The target was a bacterial flavodoxin.

Target sequence: MKKIITLFTALFIGGIVMAQSKSAVIYFSATGITRSVAQKIAGITGSDLIEIKPEQPYTSQDLNWNDNNSRTTKECNALETIRPAMKVKIDISGYDTIYLGYPIWWYQAPNIVYTFVESADFSGKTVYPFCTSGGSSIGTSATNLAKKTPGAVWKSGKRFGRNVSENEVKNWR

Starting minibinder sequence: SYEEDFREMSELLNEAMKRKELTADDVIDELVEFARALKLTIKTRKQILEKMYKEADEDAKKVLKKMLEDRPQ

This is the structural model for those sequences.
Amino acid sequence: MKKIITLFTALFIGGIVMAQSKSAVIYFSATGITRSVAQKIAGITGSDLIEIKPEQPYTSQDLNWNDNNSRTTKECNALETIRPAMKVKIDISGYDTIYLGYPIWWYQAPNIVYTFVESADFSGKTVYPFCTSGGSSIGTSATNLAKKTPGAVWKSGKRFGRNVSENEVKNWR
Amino acid sequence: SYEEDFREMSELLNEAMKRKELTADDVIDELVEFARALKLTIKTRKQILEKMYKEADEDAKKVLKKMLEDRPQ
Repeated sequence: MKKIITLFTALFIGGIVMAQSKSAVIYFSATGITRSVAQKIAGITGSDLIEIKPEQPYTSQDLNWNDNNSRTTKECNALETIRPAMKVKIDISGYDTIYLGYPIWWYQAPNIVYTFVESADFSGKTVYPFCTSGGSSIGTSATNLAKKTPGAVWKSGKRFGRNVSENEVKNWR
Repeated sequence: SYEEDFREMSELLNEAMKRKELTADDVIDELVEFARALKLTIKTRKQILEKMYKEADEDAKKVLKKMLEDRPQ
């Protein structure tokens, strides 16, 4: 009796552990700030860490918002149509939860984040969006991305500074 | 004009903020989305936000200042 109960308890615990959801932090970073935040969130959540890498990296000239002809300005002006290529495909089929991170570019996610979310099947997945910025809130950026991911459940987004704490992440979730 | 349409929308949203139906952040988010719906360029959106900043109350000024001072990360 006691040995059978102990064995069932061990199997039940083992079954619960095997059924535990798997998560990834998937992010784009142009200047390294979002990368630093994503690394900390991945460590706190025990998630895999995956970078959305553009086929053509952004240069400092590309990031000059005072230039109306800079690459990021042109991309932001055409958010619905311009899709910068990713260097490699990202397979999300193994994840139940995705922490999606990006810098805010003119109040939205960068075009390459749209390339990513349009490239994969988000059905049945939970998405926690997060952003970095020099001052802009997450705003409508996550809501607009969510429109591209039918079947996903999007949770509240959060803006992080460089000093990510465990309490911030736990209170966000 | 798009400036007149934008001004009319901002007045409606500002009144909703005064009635505590919307926060200052909510108002700014709606105005940004309205500017996108009108297909205004980034340059034009910045010019409009700068004009709003000059005319805004203190709560809206705080939000607008952070948005106008933002730089790509």

All structures and effects on binding described here were computed, not measured.

The first candidate put glutamine in place of Thr41 and threonine in place of Asp70, both in binder loops. Thr41 had only grazed target Asn77, whereas Asp70 had hydrogen-bonded to the backbone of target Gly134, Gly135 and Ser136 and to that serine's side chain. The pair was predicted to weaken binding greatly. No reliable pose emerged, and neither change could be blamed separately.

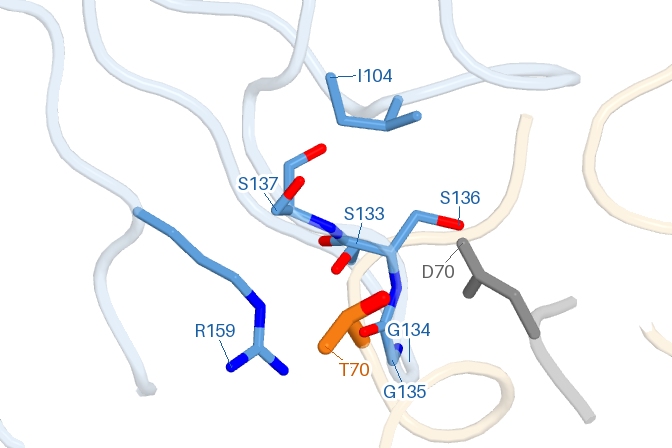
Threonine in place of Asp70, laid onto the earlier design's pose by target Gly134, Gly135 and Ser136, with the old side chain gray, the new one orange and target residues blue. Here and below, any dashes link polar atoms that lie close in one sampled model; only those that persist from model to model count as bonds in the text.

Next came leucine in place of Lys43, a residue of the binder's third helix that lay against target Asn68. This candidate ranked far lower than the start. It could not be placed on the target with confidence, so the cause stayed unclear.

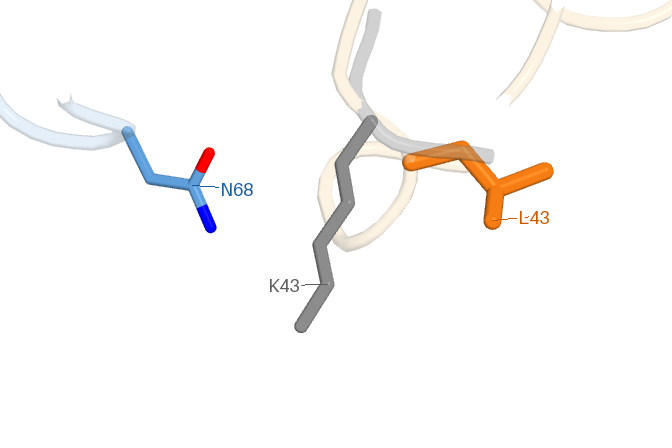
Leucine in place of Lys43, with target Asn68.

In the binder's second helix, arginine was tried in place of Glu33, which had hydrogen-bonded to target Gln108, Thr140 and Asn144. The modelled interaction got weaker. Arginine found no lasting partner, and binder Arg36 lost its contact with target Gln108. A carboxylate accepts hydrogen bonds from amides and hydroxyls, a role the longer, positive arginine probably could not fill.

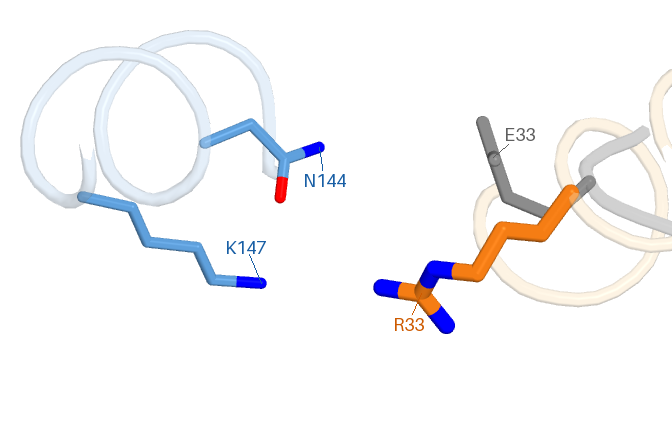
Arginine in place of Glu33, with the old binder laid onto the new pose near target Asn144 and Lys147.

Glutamine in place of Ile42 altered a third-helix residue that rested against target Cys76, Asn77 and Trp106 and hydrogen-bonded to Asn77 through its own backbone. Predicted binding was about the same, and the start remained the running best. Glutamine kept the backbone bond and traded packing against Asn77 for a hydrogen bond to the Cys76 backbone, perhaps an even exchange.

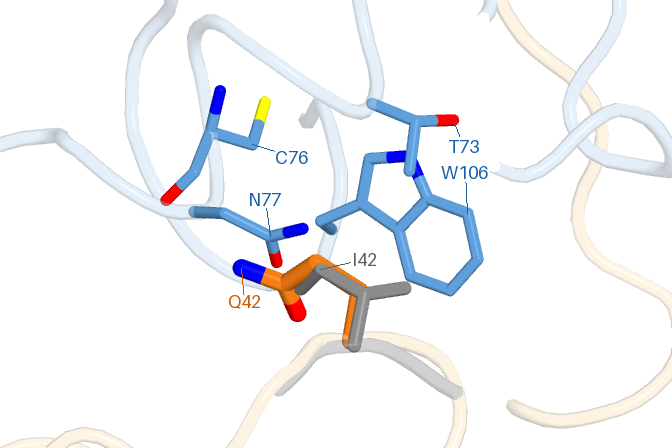
Glutamine in place of Ile42, among target Thr73, Cys76, Asn77 and Trp106.

Valine in place of Ile42 presented a shorter branched side chain to the same patch. It was predicted to bind better and became the running best. Valine retained all of isoleucine's contacts, while neighbouring binder Thr41 now leaned on target Asn77. Trimming one carbon may have let this part of the binder settle closer while keeping a nonpolar surface against target Trp106.

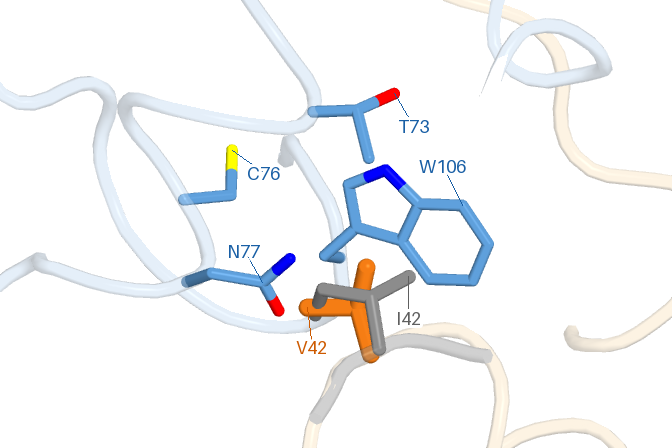
Valine in place of Ile42, among target Thr73, Cys76, Asn77 and Trp106.

With Val42 carried forward, glutamate went in place of Asp70, the residue bonded to the target loop from Gly134 to Ser136. The change was predicted to weaken binding. Glutamate kept those hydrogen bonds, but its packing moved from target Gly134 to Ser133 and Ser136. The longer, more flexible side chain may have paid more to hold its carboxylate in the same site.

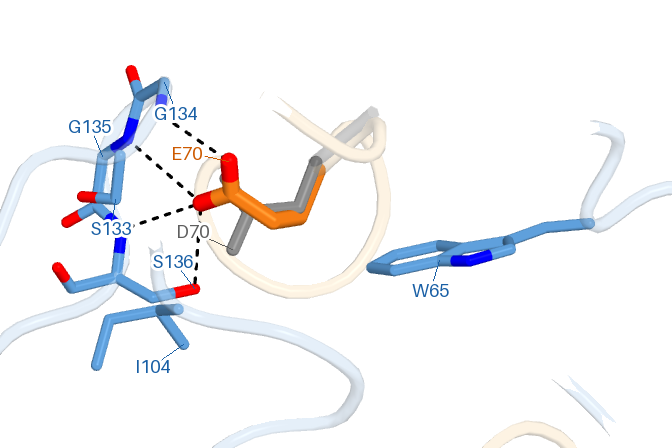
Glutamate in place of Asp70, beside target Ser133, Gly134, Gly135 and Ser136.

The binder's fourth helix then received isoleucine in place of Met67, which had touched target Tyr107 and Ser136. The candidate ranked about level with the running best and was not kept. Isoleucine touched the same residues, apparently an adequate nonpolar substitute here. Elsewhere, binder Asp29 gained a hydrogen bond to target Tyr107, and binder Lys43 left target Asn68.

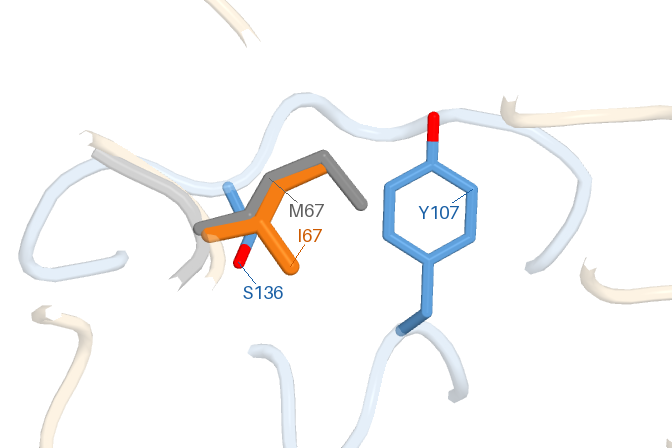
Isoleucine in place of Met67, with target Tyr107 and Ser136.

Another candidate combined glutamine in place of Asp29 with valine in place of Met52. Asp29, in the second helix, had lain against target Gly139 and Thr140; Met52, in the third, had no persistent target contact. The modelled interaction got stronger, and both changes joined Val42 in the running best. Gln29 stayed against Gly139 and hydrogen-bonded to target Ser137, as binder Asp25 now did too. Binder Arg36 reached target Leu79, and the backbone of binder Met67 bonded to target Tyr107, although hydrogen bonds to target Thr140 and Gly135 and the contact with Asn68 were lost. Glutamine's longer reach offered a plausible explanation, but Val52, still away from the target, could have helped by adjusting the helices.

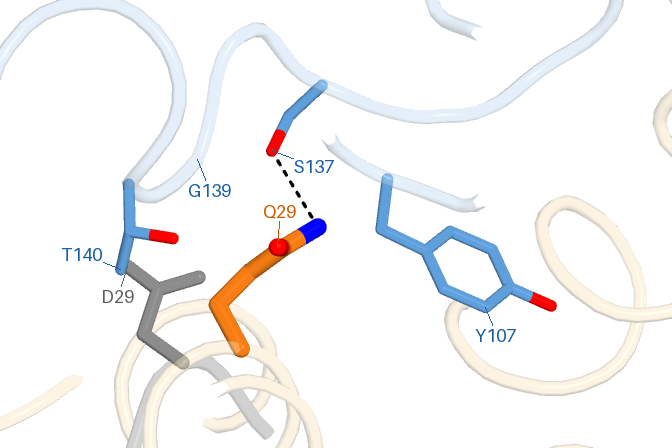
Glutamine in place of Asp29, near target Tyr107, Ser137, Gly139 and Thr140.

On this background, isoleucine in place of Met67 was paired with glutamate in place of Asp70. Met67 had held target Tyr107 by packing and a backbone hydrogen bond, while Asp70 had bonded to target Gly134 and Ser136. The combination ranked lower. Glu70 still bonded to that loop, but Ile67 lacked the backbone bond, binder Leu49 lost a contact with Tyr107, and binder Gln29 let go of target Ser137. New contacts from binder Asp25 and Ile28 to Tyr107 apparently did not compensate.

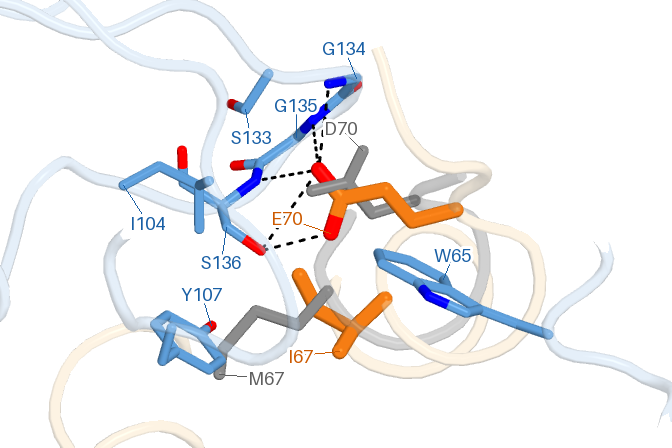
Isoleucine in place of Met67 and glutamate in place of Asp70, with target Trp65, Tyr107 and Ser133 through Ser136.

Isoleucine in place of Met67, facing target Tyr107, was then tried alone on the same running best. It was predicted to bind much worse. Isoleucine still touched the tyrosine, but the backbone bond and the contact from binder Leu49 were gone. Since this change had been neutral earlier, its cost probably depended on the arrangement around Tyr107 that came with Gln29 and Val52.

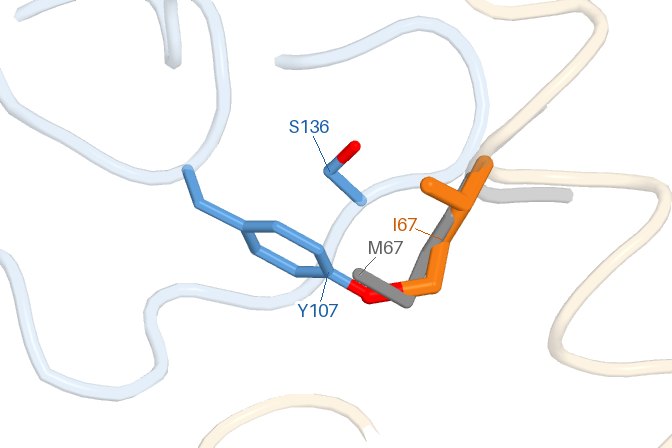
Isoleucine in place of Met67, beside target Tyr107 and Ser136.

In the binder's tail, leucine in place of Asp70 accompanied arginine in place of Gln73. Asp70 had gripped target Gly134 and Ser136; Gln73 had hydrogen-bonded to target Thr31, Thr132 and Ser133 and nestled against Ile33. The modelled interaction got far weaker, with no dependable pose. Removing polar anchors was a likely cause, though the two effects could not be separated.

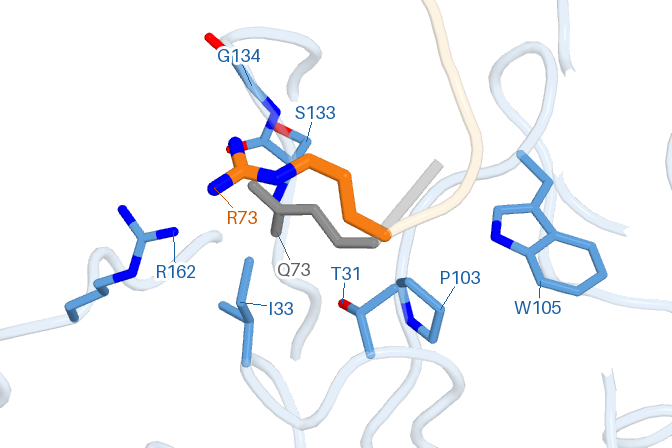
Arginine in place of Gln73, near target Thr31, Ile33, Trp105 and Ser133.

Glutamate in place of Asp70 returned as a single change, again at the contact with target Gly134 and Ser136. It ranked far below the running best. Glutamate bonded to Ser136 but no longer to the Gly134 backbone. Binder Gln29 lost its bond to target Ser137, and target Tyr107 lost the Leu49 contact and Met67 backbone bond while gaining partners in the binder's second helix. The extra length may have shifted the binder. The contacts did not explain why Glu70 and Ile67 each fared worse alone than together.

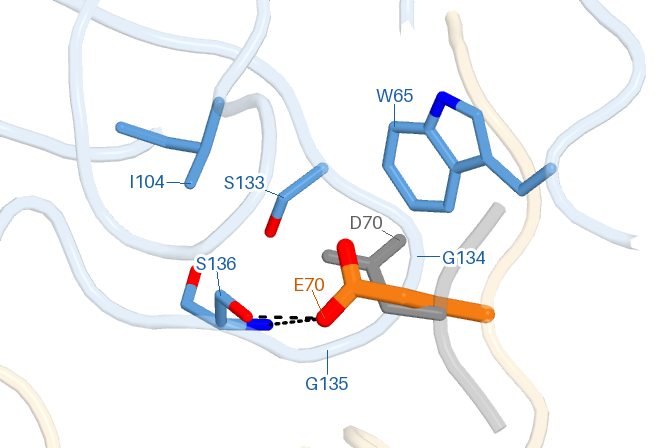
Glutamate in place of Asp70, with target Trp65, Ile104 and Ser133 through Ser136.

Leucine in place of Gln73 changed the terminal residue, which had bonded to target Thr31, Thr132 and Ser133. This was predicted to weaken binding sharply. Leucine lay against target Ile33 and Ser133 but made none of the hydrogen bonds, even those formed by glutamine's backbone. The amide probably pinned the whole chain end in position.

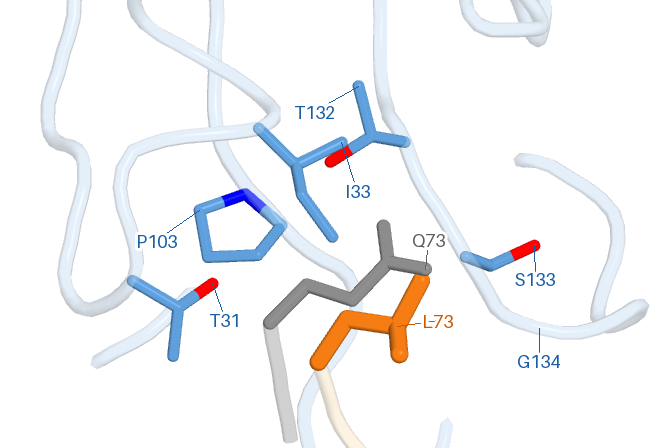
Leucine in place of Gln73, among target Thr31, Ile33, Thr132 and Ser133.

Lysine in place of Arg45 was coupled with glutamate in place of Asp70. Arg45, in the third helix, had only brushed target Cys76, Asn77 and Trp106, while Asp70 had held its usual target loop. The candidate was predicted to bind far worse. Lys45 made no stable contact, Glu70 lacked the bond to the target Ser136 backbone, and binder Glu33 exchanged its bonds to target Gln108 and Asn144 for bonding to Thr140. Glutamate alone had been very costly, so lysine's share was unknown.

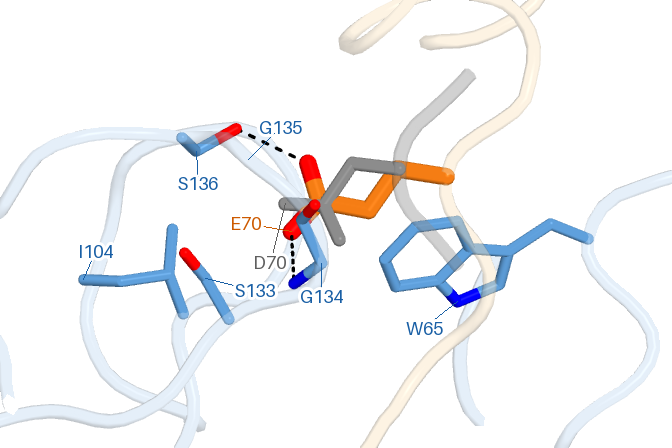
Glutamate in place of Asp70, near target Trp65, Gly134, Gly135 and Ser136.

Two binder loop changes followed: leucine in place of Thr41, which touched target Asn77, and isoleucine in place of Pro72, which sat against target Leu63, Trp65 and Trp105. The pair ranked much lower and gave no trustworthy pose. Losing proline's rigid ring may have loosened the tail, but leucine could also have been responsible.

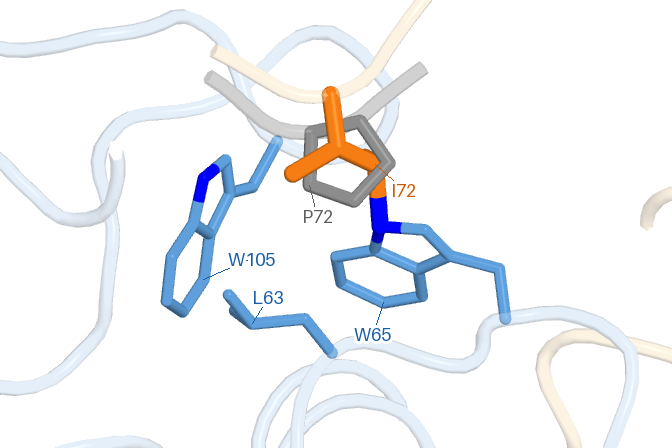
Isoleucine in place of Pro72, with target Leu63, Trp65 and Trp105.

Lysine in place of Val42 brought a long, charged side chain to the position facing target Cys76, Asn77 and Trp106. The modelled interaction became much weaker. Lysine reached target Thr73 and hydrogen-bonded to the backbone of target Trp65, but neither it nor binder Thr41 packed against Asn77. Partly burying a charge probably cost more than the new bond returned, given that neutral glutamine had been tolerated here.

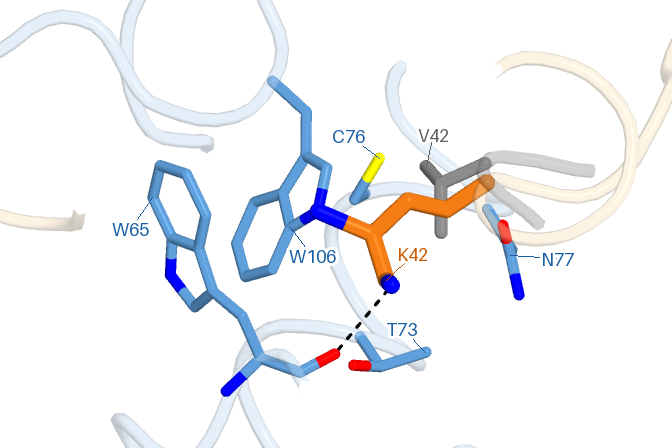
Lysine in place of Val42, among target Trp65, Thr73, Cys76, Asn77 and Trp106.

The best design overall carried glutamine in place of Asp29, valine in place of Ile42 and valine in place of Met52. It was predicted to bind far better than the start, with a confidently modelled interface.

Final sequence: SYEEDFREMSELLNEAMKRKELTADDVIQELVEFARALKLTVKTRKQILEKVYKEADEDAKKVLKKMLEDRPQ

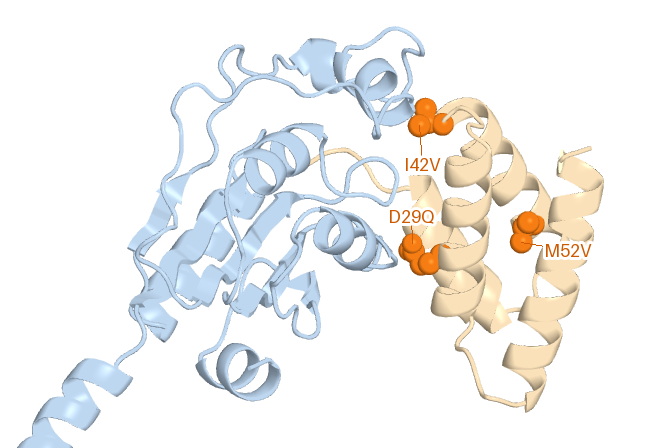
The whole final complex, with the target pale blue, the binder pale orange and the side chains that differ from the start as orange spheres.

The predictions favored a binder tail with aspartate at position 70, bonded to the target's Gly134 to Ser136 loop, and glutamine at 73, bonded to target Thr31, Thr132 and Ser133. They also favored glutamate at 33, facing target Gln108 and Asn144, and a small nonpolar valine at 42, against target Cys76, Asn77 and Trp106. Binder Gln29, which reached target Ser137, was supported only together with Val52. Binder Val32, Leu49 and Met67 gave target Tyr107 a nonpolar surround, with methionine preferred at 67 in the best design. Binder Pro72 lay against target Trp65 and Trp105, and binder Arg36 formed a salt bridge with target Glu80, though neither was changed alone. The changes predicted to be worth avoiding were glutamate at 70, leucine at 73 or 43, arginine at 33, lysine at 42 and, once Gln29 and Val52 were present, isoleucine at 67.